# Editing an antibody Fv against acyl carrier protein

A glutamate in a loop of the target, an acyl carrier protein from Bacillota, sat at the centre of the binding site, within reach of both VH and VL.

Target sequence: MEELVIKNLMEQLELSRDEITPDSRFVEDFSMDSLDMVEMLIDLEKQTGIKIPNEEIKDIRTVGELVRYLEAKKG

Starting Fv: VH: QVQLVQSGAEVKKPGASVKVSCKASGYTFTSYIMHWVRQAPGQGLEWMGRINPKNGATKYAPRLQDRVTMTRDTSTSTVYMELSSLRSEDTAVYYCARRIYGSKGYWGQGTTVTVSS VL: DVVMTQSPLSLPVTLGQPASISCKSSQSLLLGDELIALNWFQQRPGQSPRRLIYWGNLRDSGVPDRFSGSGSGTDFTLKISRVEAEDVGVYYCMQFDTSPYTFGQGTRLEIK

Structure prediction before any mutation:
């Protein structure tokens, strides 16, 4: 799950792997707005089958939080 | 259609600075990272850095970080790369590129900068 | 910095024959088990570079299927099954695993 999130961030934001950590914040560290977040989550849904409800997206602020959310929903 | 049009060739003396522009059209300027890559005569490609045009945030190659500045002007959809304290080794073609490994990558036509000693 | 080493640096090929270009990295470019943080670029004479292969083996849009990429953690290959006249140019590998992004020194493909 973590590798998939990292791959999608690298493609969307042109980041190298070493620039992404579990503590990395989508808004503050990567300058992602709501459209950027939706785009990433749509791509992740195609790959995982997991849809994140809109009301829960705002509570997911870091890479690690997203990975944990997706792992919990997979299990 | 996407276009990246760069400013014209420059001839500079050692110690001077150069500022190259890259004007974007055909897409939402603030939605895509812009990179600068250079190519010295007879040599390969060197990544210089990137800028996020949404907020102006930059990352520079460590080898160049004391001499390079990248900026943008959202009102004209233009990014700039300025390299200071020029040396003969800075003679190169300088490219702007919208994304270098993500989808929908485009490169400018290149700007030749010649630093003559 | 991650060092990318290409061989050969010059590659003369007869039209219609295969070509193979090697790229080696100074550290692994694997993300997890299967993803390779490596792209291949083509620069035709007088033109800007363009991407051919991304993530090690995926062909970019509009790239003919005679181009293929393969490799493992540190050893990568670009193959052209049948070289055509339009393939003349310089080919670069680039790693995007570790900042700063680094390129191989290039392989010049020429028709004999």

That glutamate was E14. Binder residues carry VH or VL, all others belong to the target, and numbering is sequential along each chain. All structures and outcomes were predicted rather than measured, and real binding may differ. Each mutant was compared with the parent, the best design up to that point.

## 1. VH 50 and VL 99

The edits were R to H at VH position 50 and S to N at VL position 99. VH R50 had formed a salt bridge with E19, and VL S99 backbone hydrogen bonds with S16 and D18. Together, the edits impaired predicted binding. Those bonds disappeared and both new residues only grazed the target, so either edit could have been responsible.

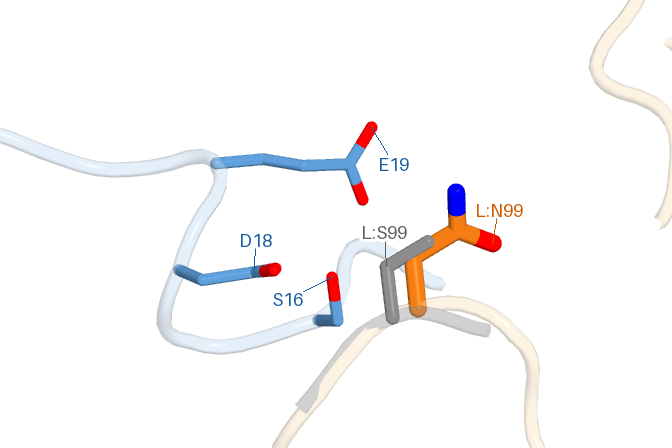
S to N at VL position 99, with the old side chain gray, the new one orange, and target S16, D18 and E19 blue. Dashes in these pictures mark polar contacts in a single prediction; the description keeps to bonds found in a majority of the models.

## 2. VH 33 and VH 101

This mutant combined I to L at VH position 33 with Y to K at VH position 101. VH I33 had rested against L13 and E14, and VH Y101 against M10, E14 and L15. With these edits in place, the modelled target was engaged less well. VH K101 hydrogen-bonded to the target backbone, but both new side chains packed only against E14, suggesting that lost nonpolar contact outweighed the polar gains.

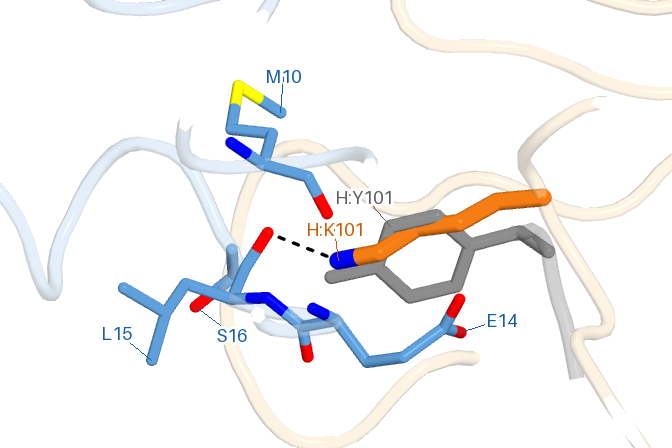
Y to K at VH position 101, with target M10, E14, L15 and S16.

## 3. VH 54 and VL 97

K to H at VH position 54 accompanied D to E at VL position 97. VH K54 had formed salt bridges with target D33 and D36, and VL D97 with R17. Per the model, recognition was greatly impaired. VH H54 merely brushed target D33, and VL E97 kept only backbone bonding to R17. Losing charge pairs in both places probably explained the drop.

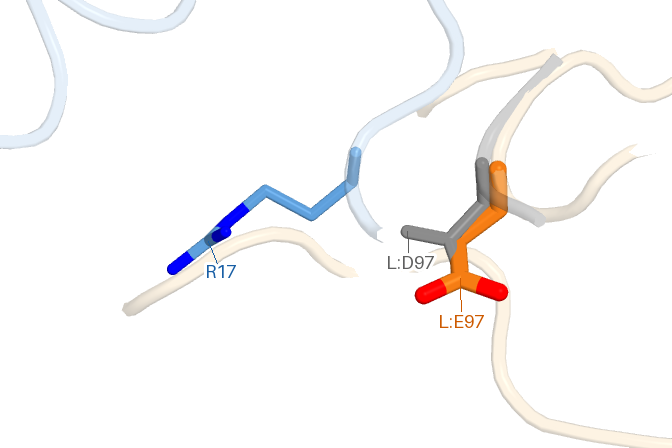
D to E at VL position 97, with target R17.

## 4. VH 57 and VL 31

The edits were A to V at VH position 57 and L to R at VL position 31. VH A57 had made no lasting contact, while VL L31 had lain against E3, I6, K7 and R17. The complex was predicted to form more readily, and this mutant became the parent. VH V57 skimmed S31, and VL R31 packed against D18 and, despite their shared charge, R17. R17 also switched its salt bridge from VL D97 to VL D33. The rearrangement may have helped, but neither edit was tested alone.

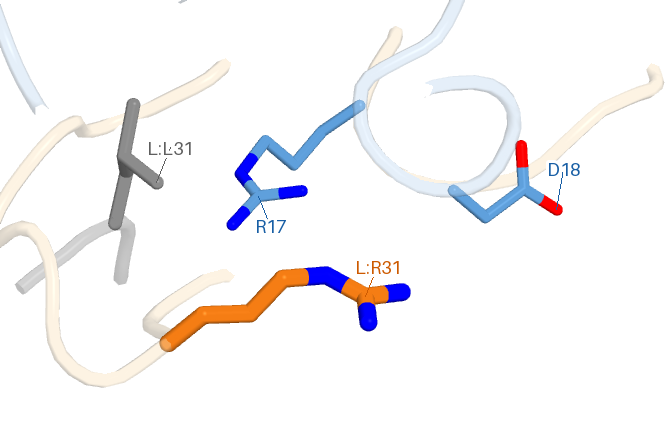
L to R at VL position 31, with target R17 and D18 and the old binder overlaid on the new pose.

## 5. VH 50

R to K at VH position 50 replaced a residue that touched L15 and paired with E19. In this mutant, predicted recognition was far poorer. VH K50 still paired with E19 and also bonded to the E14 backbone, so the contacts did not explain the loss. Arginine's reach or flat guanidinium group may have mattered beyond its charge.

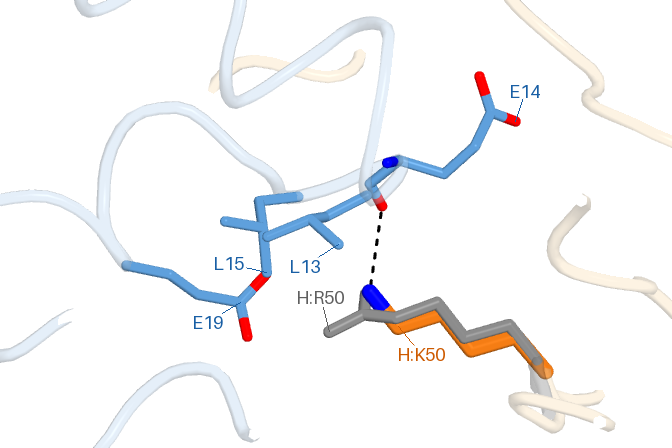
R to K at VH position 50, with target L13, E14, L15 and E19.

## 6. VH 101 and VL 99

Y to R at VH position 101 came with S to E at VL position 99. VH Y101 had covered M10, E14 and L15, and VL S99 had made a backbone hydrogen bond with D18. When introduced, the pair severely impaired predicted binding. The model could not place the binder reliably, leaving its contacts unknown. A charge beside nonpolar M10 and a long acid near D18 were both plausible liabilities.

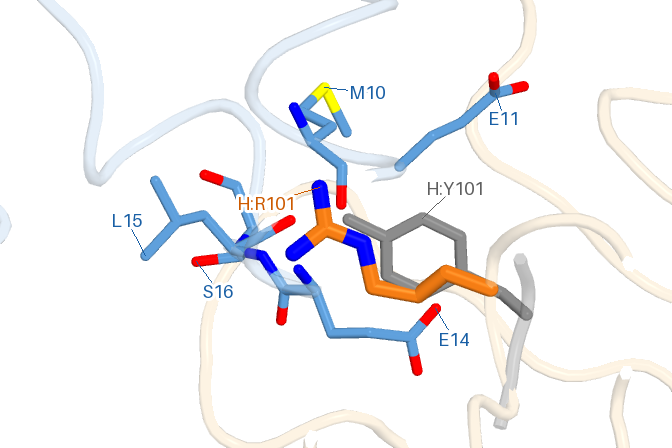
Y to R at VH position 101, overlaid on the parent's pose, with target M10, E11, E14, L15 and S16.

## 7. VH 100

The edit was I to L at VH position 100, whose backbone had hydrogen-bonded to E14. With leucine in place, the target was predicted to be engaged better, and the edit was kept. The contacts were unchanged and offered no explanation. Moving the side-chain branch away from the backbone may have eased the conformation of CDR-H3.

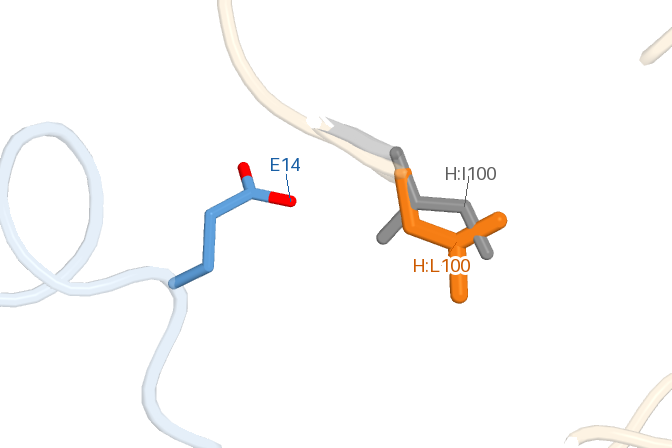
I to L at VH position 100, with target E14.

## 8. VL 101

Y to P at VL position 101 removed a tyrosine that lay against L15 and S16 and bonded to the backbone of E14 and S16. Per the model, recognition was enhanced, making this the parent. VL P101 scarcely reached S16, but VH H35 now packed against E14, VH K59 paired with E19, and VH Y101 bonded to S16 while leaving M10. The smaller residue perhaps let the target loop settle against VH.

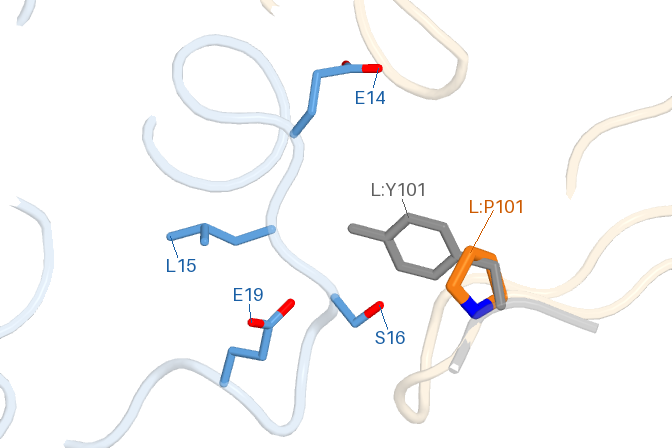
Y to P at VL position 101, with target E14, L15, S16 and E19.

## 9. VH 101 and VL 31

The edits were Y to L at VH position 101 and R to Y at VL position 31. VH Y101 had contacted E14, L15 and S16, and VL R31 had touched R17 and D18. The complex was expected to form more readily, and both edits were carried forward. VH L101 packed against M10 and E14. VL Y31 lay along E2, I6 and R17 and hydrogen-bonded to E2, while R17 returned its salt bridge to VL D97. Better coverage of nonpolar M10, I6 or both probably contributed.

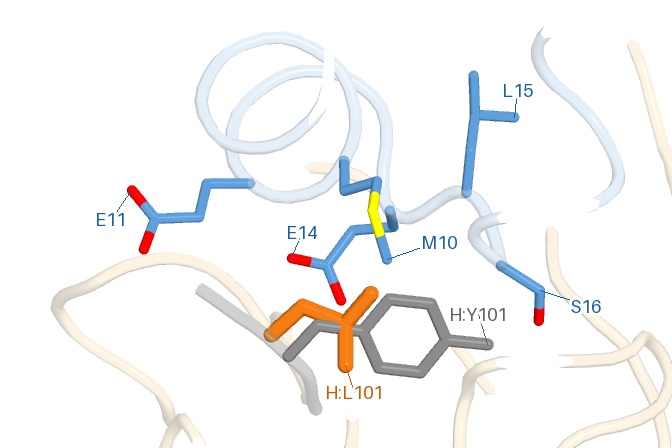
Y to L at VH position 101, with target M10, E11, E14, L15 and S16.

## 10. VL 97 and VL 99

D to S at VL position 97 was combined with S to R at VL position 99. VL D97 had paired with R17, and VL S99 had contacted D18 and E19. In this mutant, computed recognition was poorer. Their backbone bonds survived and VL R99 gained a salt bridge with E19, which apparently did not offset the lost R17 pairing and thinner CDR-L1 contact.

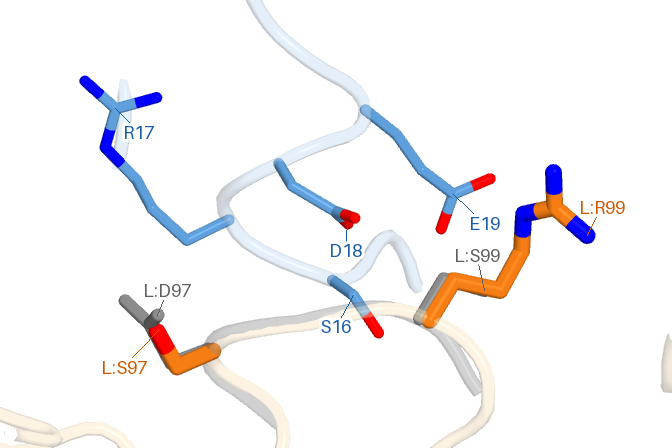
D to S at VL position 97 and S to R at VL position 99, with target S16, R17, D18 and E19.

## 11. VL 99

S to D at VL position 99 altered a residue that bonded to D18 through the backbone and leaned on E19. The edit had little effect on predicted binding and was not kept. VL D99 preserved both interactions despite the nearby negative charge of E19, suggesting that the position worked largely through its backbone.

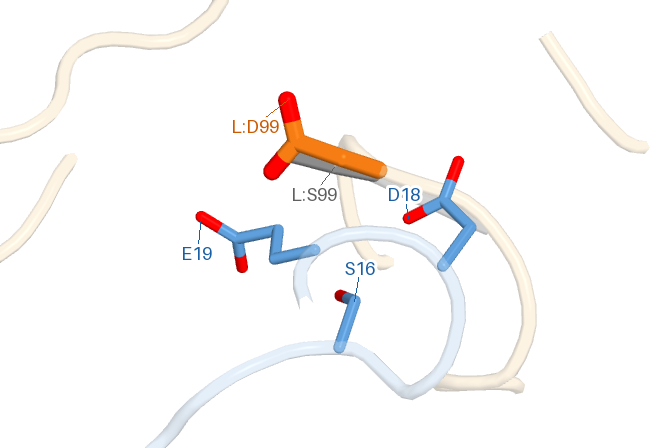
S to D at VL position 99, with target S16, D18 and E19.

## 12. VH 99

The edit was R to I at VH position 99, where arginine had packed against E14. With isoleucine in place, the modelled target was engaged worse than by the parent. VH I99 hardly met E14, which also lost its hydrogen bonds with VH R50 and VH G102. The shorter, branched side chain probably disturbed the pocket around that glutamate.

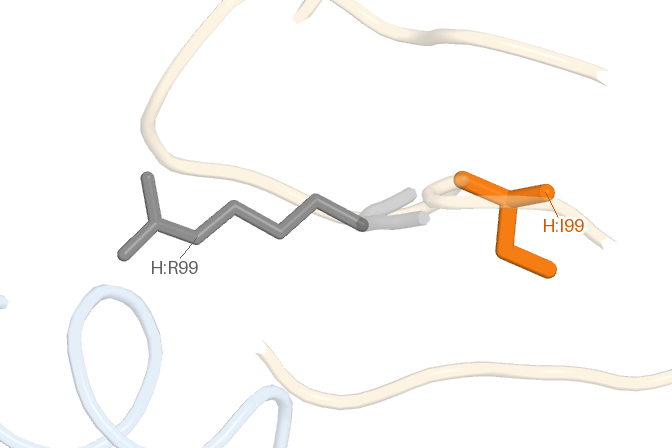
R to I at VH position 99, with the old binder overlaid on the new pose and no target residue near enough to draw.

## 13. VH 100

L to H at VH position 100 changed a residue whose backbone bonded to E14. Per the model, recognition was impaired. VH H100 kept that bond, but VH G102 lost its own to E14. This again suggested that the side chain acted indirectly, by shaping CDR-H3.

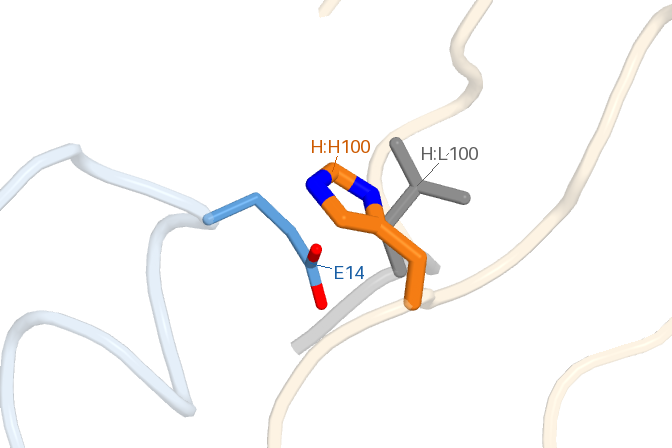
L to H at VH position 100, with target E14.

## 14. VH 99 and VL 35

R to Y at VH position 99 accompanied L to D at VL position 35. VH R99 had flanked E14, and VL L35 had covered E3, I6 and K7. The complex was predicted to form far less readily. VH Y99 still touched E14 and bonded to the Q12 backbone. VL D35 paired with K7 but left I6 and sat near acidic E3. Charge in place of nonpolar packing was a likely cost, though removing the arginine may also have hurt.

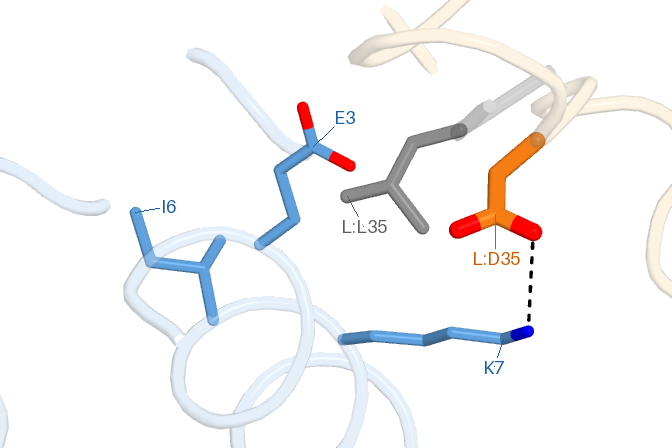
L to D at VL position 35, with target E3, I6 and K7.

## 15. VL 33 and VL 98

The edits were D to R at VL position 33 and T to N at VL position 98. VL D33 had made a backbone bond with the similarly charged E3, and VL T98 had rested on D18. Predicted recognition was about the same, and the parent stayed. VL R33 removed the charge conflict and VL N98 added a hydrogen bond to D18. These contacts did not explain why nothing was gained.

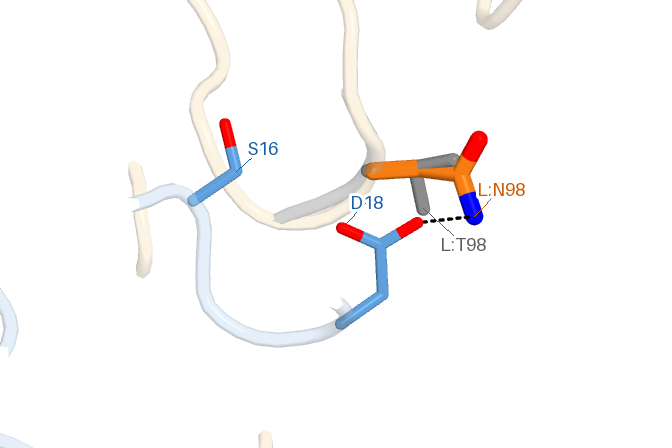
T to N at VL position 98, with target S16 and D18.

## 16. VL 31 and VL 99

Y to V at VL position 31 came with S to P at VL position 99. VL Y31 had spanned E2, I6 and R17, and VL S99 had bonded to D18 and touched E19. Together, the edits greatly impaired predicted binding. VL V31 reached only R17. VL P99 packed against S16, D18 and E19 but, having no backbone NH, lost the D18 bond. Either loss could have contributed.

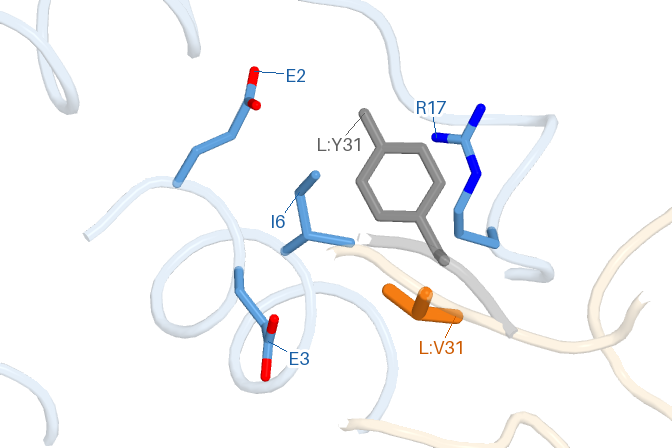
Y to V at VL position 31, with target E2, E3, I6 and R17.

## The resulting design

Mutant 9 was the best overall, with far better predicted binding than the start. It carried VH V57, VH L100, VH L101, VL Y31 and VL P101.

Final Fv: VH: QVQLVQSGAEVKKPGASVKVSCKASGYTFTSYIMHWVRQAPGQGLEWMGRINPKNGVTKYAPRLQDRVTMTRDTSTSTVYMELSSLRSEDTAVYYCARRLLGSKGYWGQGTTVTVSS VL: DVVMTQSPLSLPVTLGQPASISCKSSQSLLYGDELIALNWFQQRPGQSPRRLIYWGNLRDSGVPDRFSGSGSGTDFTLKISRVEAEDVGVYYCMQFDTSPPTFGQGTRLEIK

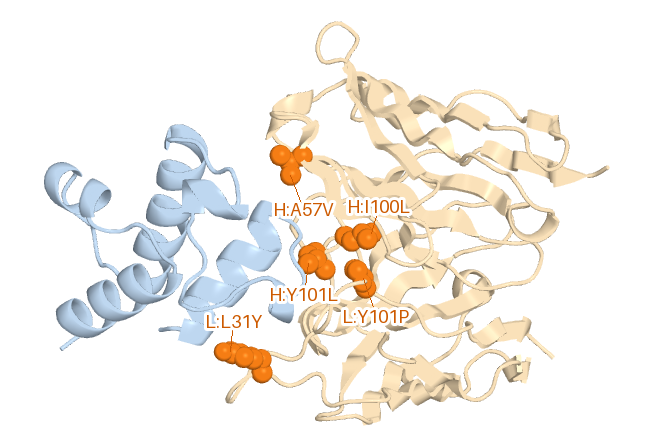
The whole final complex, with the target pale blue, the binder pale orange, and side chains that differ from the start as orange spheres.

## What this target wants

The predictions favored a close fit around E14, built from VH H35, VH R50, VH R99 and the CDR-H3 backbone. Leucine suited VH position 100, and proline was preferred to tyrosine at VL position 101. Along the helix bearing I6, K7 and M10, the favored design used nonpolar or aromatic side chains: VH L101, VL Y31, VL L35, VL W55 and VL F96. Complementary charges surrounded these, with VH R50 and VH K59 facing E19, VH K54 facing target D33 and D36, and VL D97 facing R17.

The predictions argued against replacing VH R99 or VH R50, the latter even with lysine. On the weaker evidence of paired edits, they also disfavored positive charge at VH position 101, an acid at VL position 35, a small residue at VL position 31, proline at VL position 99, and the loss of VH K54 or VL D97. An added salt bridge or hydrogen bond was no guarantee of better predicted binding.